Minibinder variants against phosphopantetheine adenylyltransferase

The target was phosphopantetheine adenylyltransferase from Gammaproteobacteria.

Target sequence: MITVIYPGTFDPITNGHLDIIQRTARLFPNVLVAVASNPNKKPLFDLATRVELVKQAVAHLPNVTVVGFLDLLADVVKERNITAIIRGVRSASDFDYELQLAHLNRLLTNGVESLFFPPSERWSYVSSTMIREIHLHHGDVSQLVPEVVFHALQNLKK

Starting binder: SRAEREVAMLAAVMKEYGLKNYDELDAFLRRFKRRGEETDTDSSADIVSSAEHLLRMLARARARQ

A model of the two together, with the target as the first chain:
């Protein structure tokens, strides 16, 4: 049975991410959302929290599984017999960089392809970075993130 | 062996990207890593991690020569 992987840092998961996950879940029988460690930055939420927030955000999708990972993505792909890697692409400059990564992952996984989803127009400029910036400046992100993420952000203020 | 698999993987990357020797591969991987570190996208951690993994393989391959 086909399983596709959607990797990312999800710090935090946004409605843009959720949109892509839902669209992917309609097309494939099994979707693995893989939450990457972020060793080169201080994350807003630790890995365990990011995994839990994603799990809650996608709980309504019966064919979606969520895991955290520390290893190289290509190793996760091979170990779990993943058929394809799902990526969101917001801009032409992102796509050039994503294309280089797709070529590398294909080599490292012995042929696993990457599939790219453009954002829905509604979410075309929403990113975790935008969410973190708005939050830092006490802005309202309630319309841009899943409800569980909004509450988690409110709890950081306390 | 692990060593043979690593050398084969490095050679495949070099062929794919038109890199002629280990010095060019090192420069390519470090540029790739730096771009990932400067890019704040969903892919940044994957890119940095992939580049670091390959740089470690390259270091091992150089040490065996």
């Amino acid at each position: 049975m086909i399983t596709v992987i959607y990797p990312g840092t999800f710090d935090p998961i946004t409605n843009g991410h959720l949109d892509i996950i839902q669209r992917t879940a309609r097309l494939f029988p099994n979707v693995l959302v893989a939450v990457a460690s972020n060793p080169n930055k201080k994350p807003l939420f630790d890995l365990a929290t990011r995994v839990e927030l994603v799990k809650q955000a996608v709980a309504h999708l019966p064919n979606v599984t969520v895991v955290g990972f520390l290893d190289l993505l290509a190793d996760v792909v091979k170990e779990r017999n993943i058929t394809a890697i799902i990526r969101g692409v917001r801009s032409a400059s992102d796509f050039d960089y994503e294309l280089q990564l797709a070529h590398l992952n294909r080599l490292l996984t012995n042929g696993v392809e990457s599939l790219f989803f453009p954002p829905s127009e509604r979410w075309s400029y929403v990113s975790s970075t935008m969410i973190r910036e708005i939050h830092l400046h006490h802005g309202d992100v309630s319309q841009l993130v899943p409800e569980v993420v909004f509450h988690a952000l409110q709890n950081l203020k306390k | 062996s692990r060593a043979e698999r690593e050398v084969a993987m490095l050679a495949a990357v070099m062929k794919e990207y038109g890199l002629k020797n280990y010095d060019e591969l090192d420069a390519f991987l470090r540029r790739f890593k730096r771009r990932g570190e400067e890019t704040d996208t969903d892919s940044s951690a994957d890119i940095v991690s992939s580049a670091e993994h390959l740089l470690r393989m390259l270091a091992r391959a150089r040490a065996r020569q």

All structures and binding changes described here were predicted by a computational model, not measured.

1. The D40N candidate's affinity was predicted to stay level with that of the template, the best design so far and here the starting binder. Binder loop residue D40 had hydrogen-bonded to and rested against target T129, whereas asparagine only grazed it. Neither that bond nor the charge seemed essential, and the template was kept.

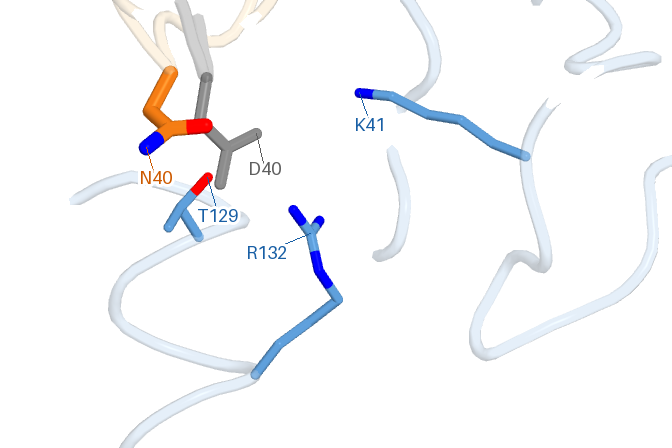
D40N, with the old side chain in gray, the new one in orange and target K41, T129 and R132 in blue. In every panel, a dashed line is a polar contact in that particular model; the text counts only contacts that most of the models share.

2. The likely effect of D40K+D42V was that binding got far weaker. These loop aspartates had hydrogen-bonded to target T129 and H17, respectively, and without them the binder could not be placed reliably. Trading two acids for a base and a nonpolar group may have upset a polar patch, but neither swap could be blamed alone.

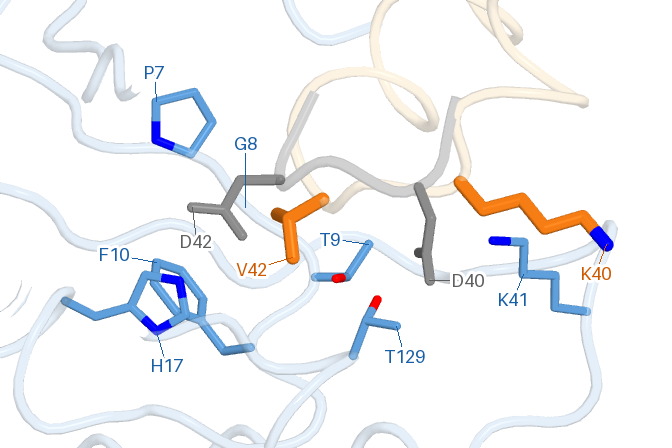
D40K+D42V laid onto the template's pose, near target T9, H17, K41 and T129.

3. With D42A, affinity for the target was expected to stay put. The binder loop gave up its hydrogen bond and packing with target H17, and alanine made only faint contact with target G88. This template apparently could spare the aspartate, though the swap was not adopted.

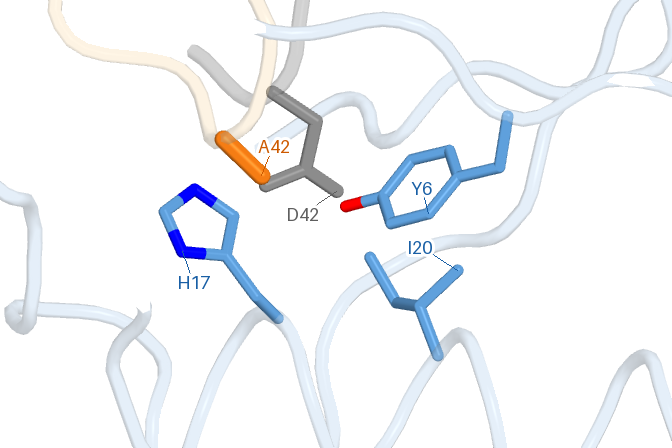
D42A near target Y6, H17 and I20, with the old binder laid onto the new pose.

4. The R35S+L54Q candidate's predicted affinity sank far below the template's. In binder helix 2, R35 had formed a salt bridge with target D96 and lain against Y97, while L54 in helix 3 had only brushed target L104 and L108. No trustworthy pose emerged, so the cost could have come from the shorter side chain at 35, the polar one at 54, or both.

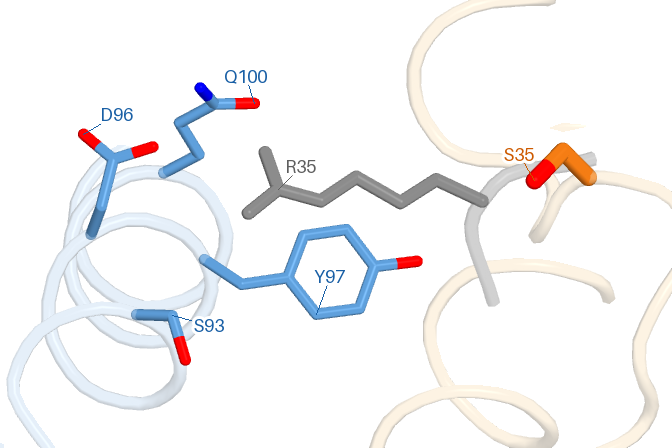
R35S laid onto the template's pose, beside target S93, D96, Y97 and Q100.

5. The modelled effect of D42S was that binding got neither stronger nor weaker. Serine let go of target H17 and sat loosely near target Y6, G8 and T9. Like alanine, it suggested that a small, neutral residue was tolerated in this version of the loop. The template stayed as it was.

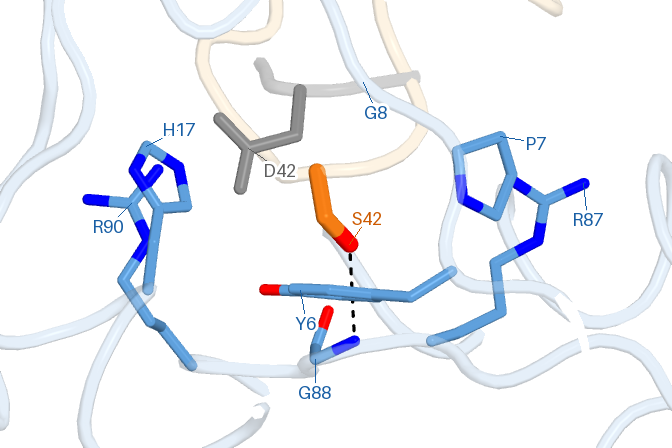
D42S among target Y6, G8, H17, R87 and R90.

6. With R35H+S50V, affinity was predicted to increase greatly, and this candidate became the template. Binder H35 gave up the salt bridge to target D96 but stayed against Y97, adding a backbone hydrogen bond with it and a hydrogen bond to Q100. In helix 3, S50 had scarcely reached target L72 and L101, whereas valine packed against target L104. Binder T39 and S44 also engaged target Y97, and binder L54 met target L108, although the hydrogen bond to target T129 was lost. Valine plausibly suited the leucine-rich surface better than serine, but the two swaps were not tested apart.

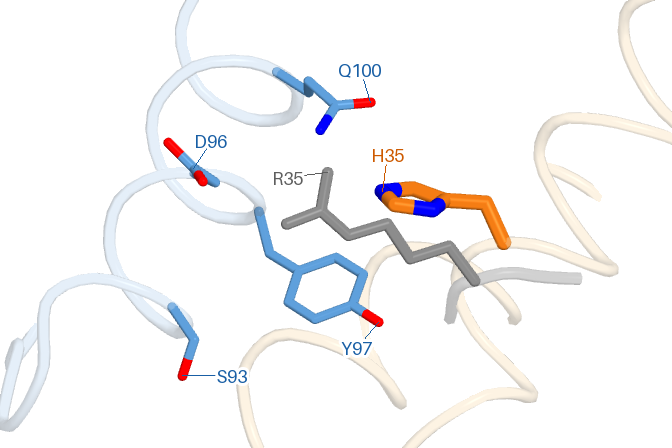
R35H beside target S93, D96, Y97 and Q100.

7. The I47V candidate's computed affinity stayed level with the template's, and the swap was not kept. This helix 3 position packed against target Y97 and L101 with either side chain, so isoleucine's extra carbon seemed to add little. Binder V13 lost touch with target L107 at no evident cost.

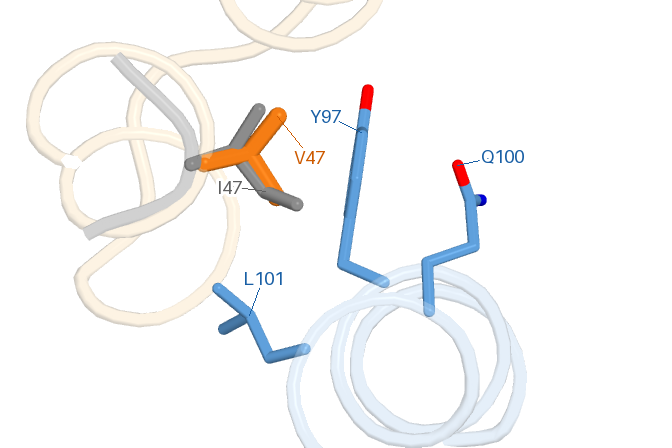
I47V beside target Y97, Q100 and L101.

8. The likely effect of I47P was no real change in binding, so the template stood. Proline made no lasting contact with the target, the pose shifted, and hydrogen bonds to target Y97 and E98 disappeared. Proline usually strains a helix, but binder F32 took up packing against target Y97 and L101, which may have compensated.

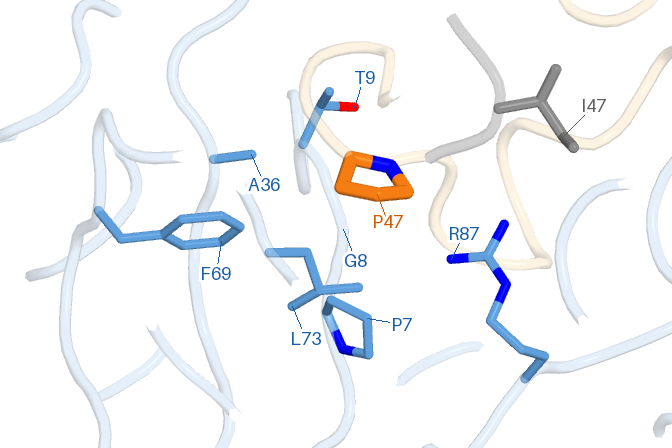
I47P with target P7, T9, F69, L73 and R87, the old binder laid onto the new pose.

9. With I47Y, affinity was expected to hold steady, and I47 was retained. Tyrosine kept the packing against target Y97 and L101 and added a hydrogen bond to Q100, while binder H35 lost its own bond to that residue. The exchange may have cancelled out, and three very different replacements now marked position 47 as permissive.

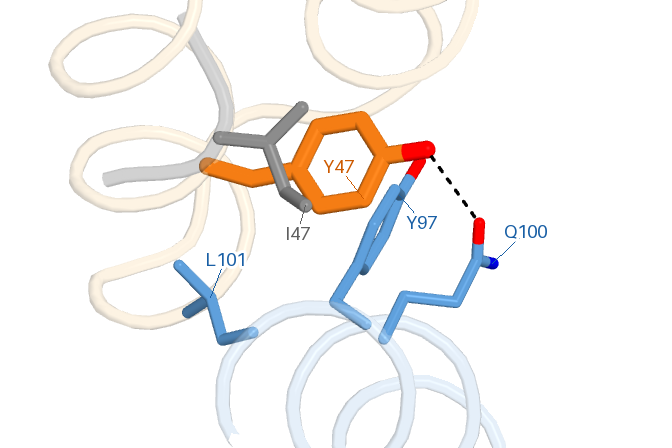
I47Y beside target Y97, Q100 and L101.

10. The A12L+F32E candidate's predicted affinity fell far below the template's. Position 12 in binder helix 1 touched target L107 before and after. In helix 2, F32 had lain against target L104, whereas glutamate met Y97 instead, and hydrogen bonds elsewhere to target Q100 and L70 were lost. Putting a charge in place of a ring on a nonpolar surface was a plausible cause, though the larger residue at 12 could have contributed.

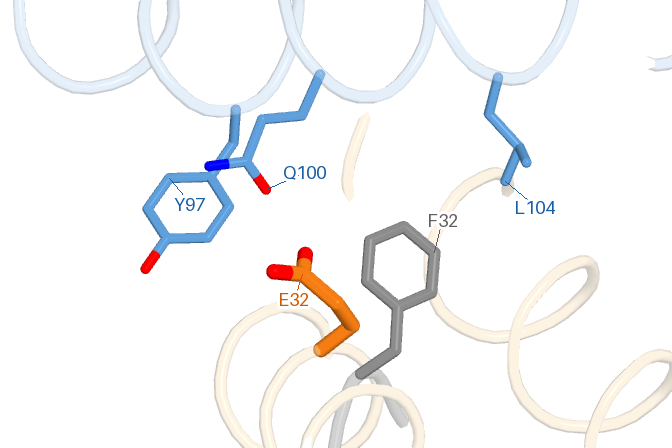
F32E beside target Y97, Q100 and L104.

11. The modelled effect of H53I was that binding got stronger, and the swap joined the template. In binder helix 3, histidine had hydrogen-bonded to the backbone of target L70 and touched D71 and L72; isoleucine kept only L72. The pose shifted, trading several contacts for new ones from binder M9, V13 and Y17 to target L107, L104 and Q100, respectively. The gain may have reflected a better nonpolar match for target L72, the reseating of helix 1, or both.

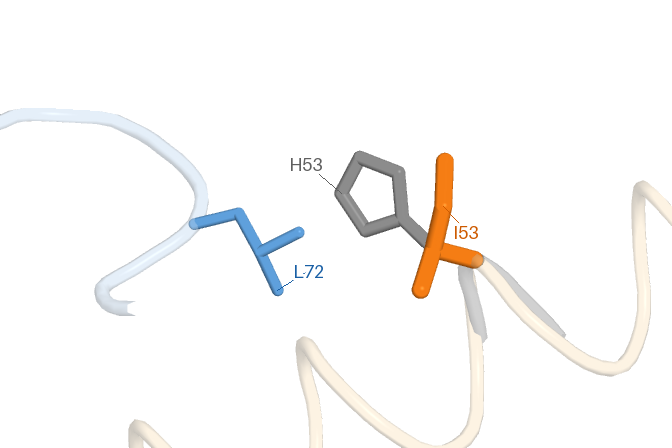
H53I beside target L72, with the old binder laid onto the new pose.

12. With V50K, affinity was predicted to decrease sharply. Binder V50 had been nestled among target L101, L104 and L108. Lysine kept only L104 and found a hydrogen bond to target N105, while the binder moved and formed salt bridges to target D71 and D75. These polar gains apparently could not repay the cost of bringing a charge among leucines.

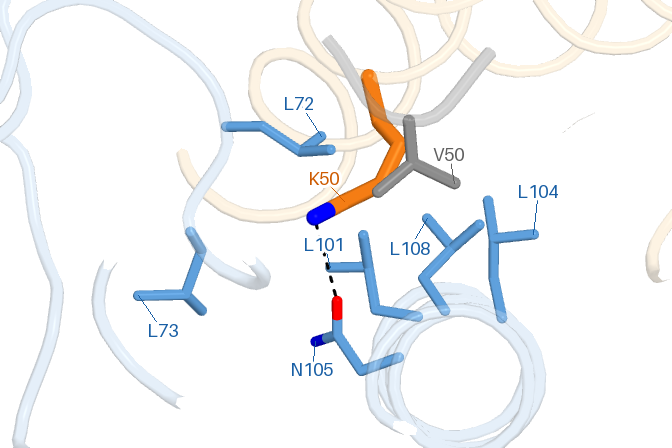
V50K among target L101, L104, N105 and L108.

13. The V50R candidate's computed affinity dropped far below the template's. Valine's fit among the three target leucines gave way to a complex too uncertain to read contacts from. Together with lysine, arginine suggested that this site disfavored long, positively charged side chains.

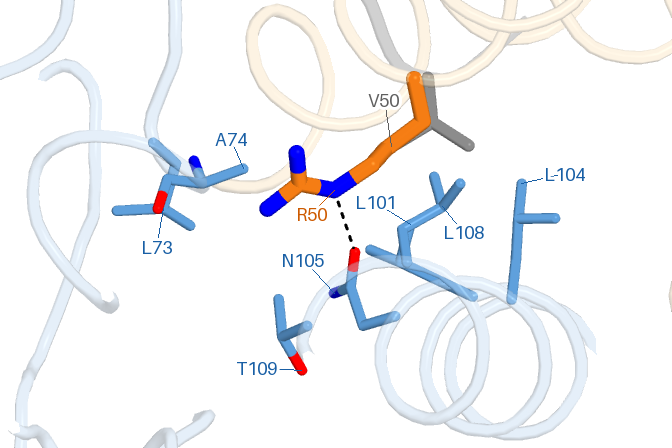
V50R among target L73, L101, L104, N105 and L108.

14. The likely effect of D42S on the current template was that binding got weaker. The loop again lost its hold on target H17, and this time binder D40 also lost a backbone hydrogen bond to target T129. The same swap had been neutral in candidate 5, so the loop may have come to depend more on D42 after the intervening changes.

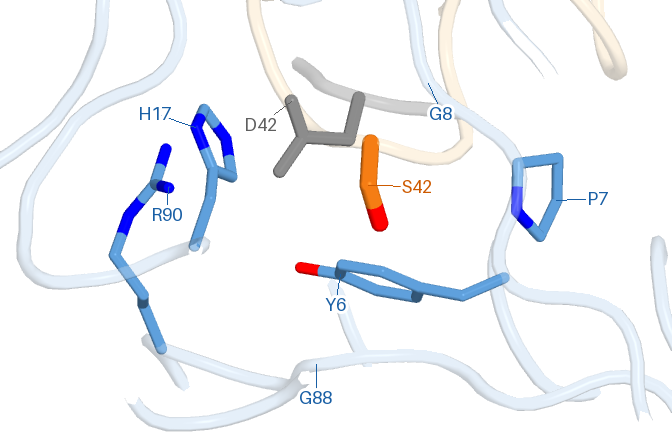
D42S among target P7, G8, H17, G88 and R90.

15. With E16D+E37K, affinity was expected to decrease. In binder helix 1, the shorter aspartate kept the hydrogen bond to target H103 and touched L107, but lost the salt bridge to R106. In helix 2, E37 had only skimmed target K41, and lysine found no stable partner. Hydrogen bonds to target Q100, T129 and R87 also went. The lost salt bridge or repulsion between lysines could each have mattered.

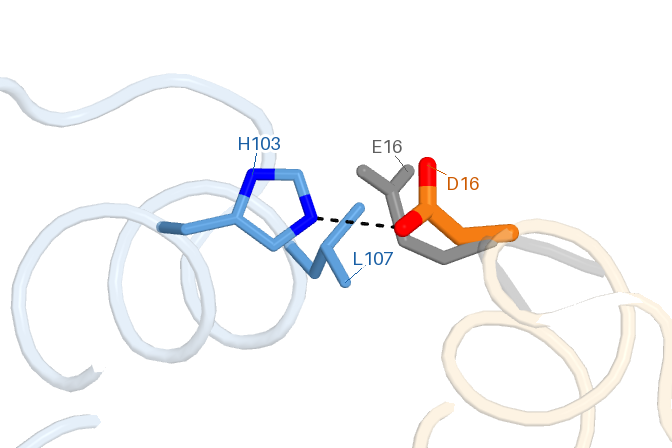
E16D beside target H103 and L107, with the old binder laid onto the new pose.

16. The Y17F candidate's predicted affinity rose above the template's, and the swap was carried forward. In binder helix 1, tyrosine had hydrogen-bonded to the backbone of target Q100 and leaned on Q100 and L104. Phenylalanine lost that bond but extended the packing to target H103, while binder E16 gained contact with target L107. The ring's fit seemed to be worth more than the hydroxyl.

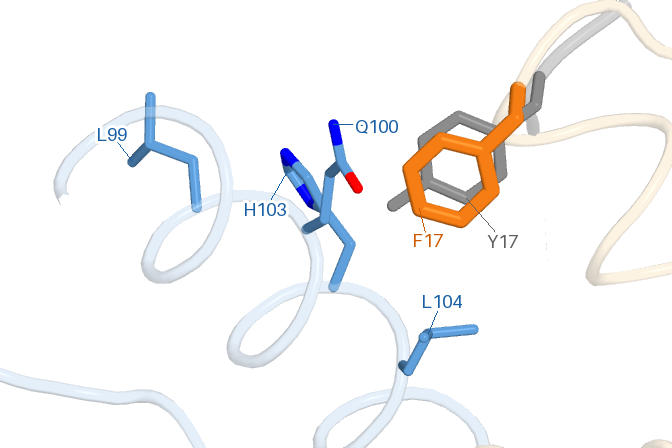
Y17F beside target L99, Q100, H103 and L104.

17. The modelled effect of E16H+V50F was that binding got much weaker. Binder H16 touched target L107 but lacked glutamate's hydrogen bond to H103 and salt bridge to R106. Binder F50 added target L72 to valine's contacts, yet the pose shifted and binder F17 left target H103. The ring may have been too bulky, though its effect could not be separated from the loss of the acid.

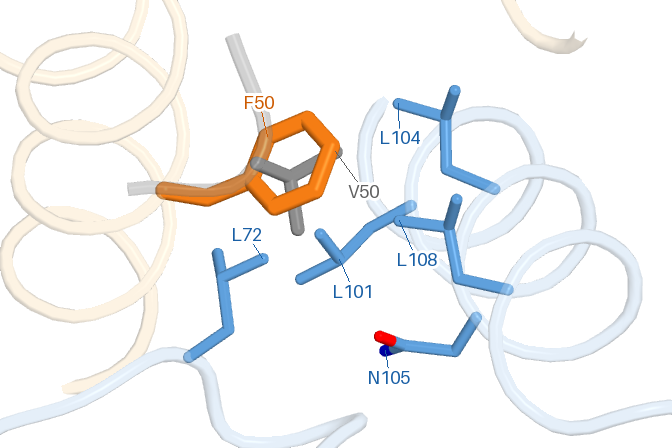
V50F among target L72, L101, L104, N105 and L108.

18. With F17L+V50Y, affinity was predicted to decrease steeply. Binder L17 hardly reached target Q100, H103 and L104, which the ring had covered. Binder Y50 made wider contact than valine, including hydrogen bonds to target N105 and the A74 backbone, but the loop lost some contact with target T129 and H17. Lost packing at 17, crowding at 50, or both may have outweighed the additions.

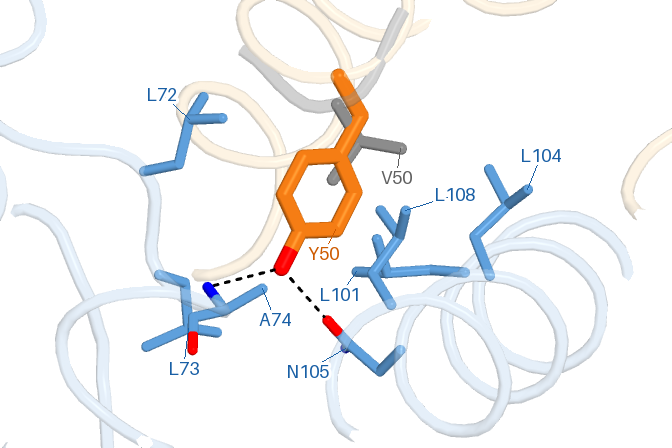
V50Y among target L72, A74, L101, L104, N105 and L108.

The best design overall was candidate 16, carrying Y17F+R35H+S50V+H53I. It was predicted to bind far better than the start, with a confidently modelled interface.

Final binder: SRAEREVAMLAAVMKEFGLKNYDELDAFLRRFKRHGEETDTDSSADIVSVAEILLRMLARARARQ

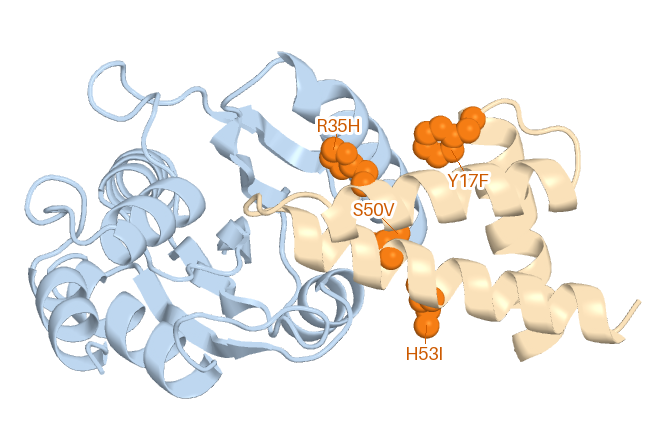
The whole final complex, with the target in pale blue, the binder in pale orange and side chains that differ from the start as orange spheres.

The predictions favored nonpolar cover for the target helix bearing Y97, L101, L104, L107 and L108, and for target L72 in a nearby loop. On the binder, that meant phenylalanine at 17 and 32, a compact valine at 50 and isoleucine at 53, supported by M9, A12 and V13. Binder H35 lay against target Y97, though its benefit was seen only together with V50. Position 47 accepted valine, proline or tyrosine without gain.

Around this core, the favored design held polar partners: binder E16 for target H103 and R106, binder D40 for target T129 and R132, binder D42 for target H17 and R90, and binder S43 and D46, both untested, for target R87. The predictions argued most directly against lysine or arginine at 50, and against serine at 42 in the later template. Aromatic residues at 50, an acid at 32, leucine at 17, serine at 35, replacing E16 and removing both loop acids also looked risky, but each was seen only in a candidate with two swaps.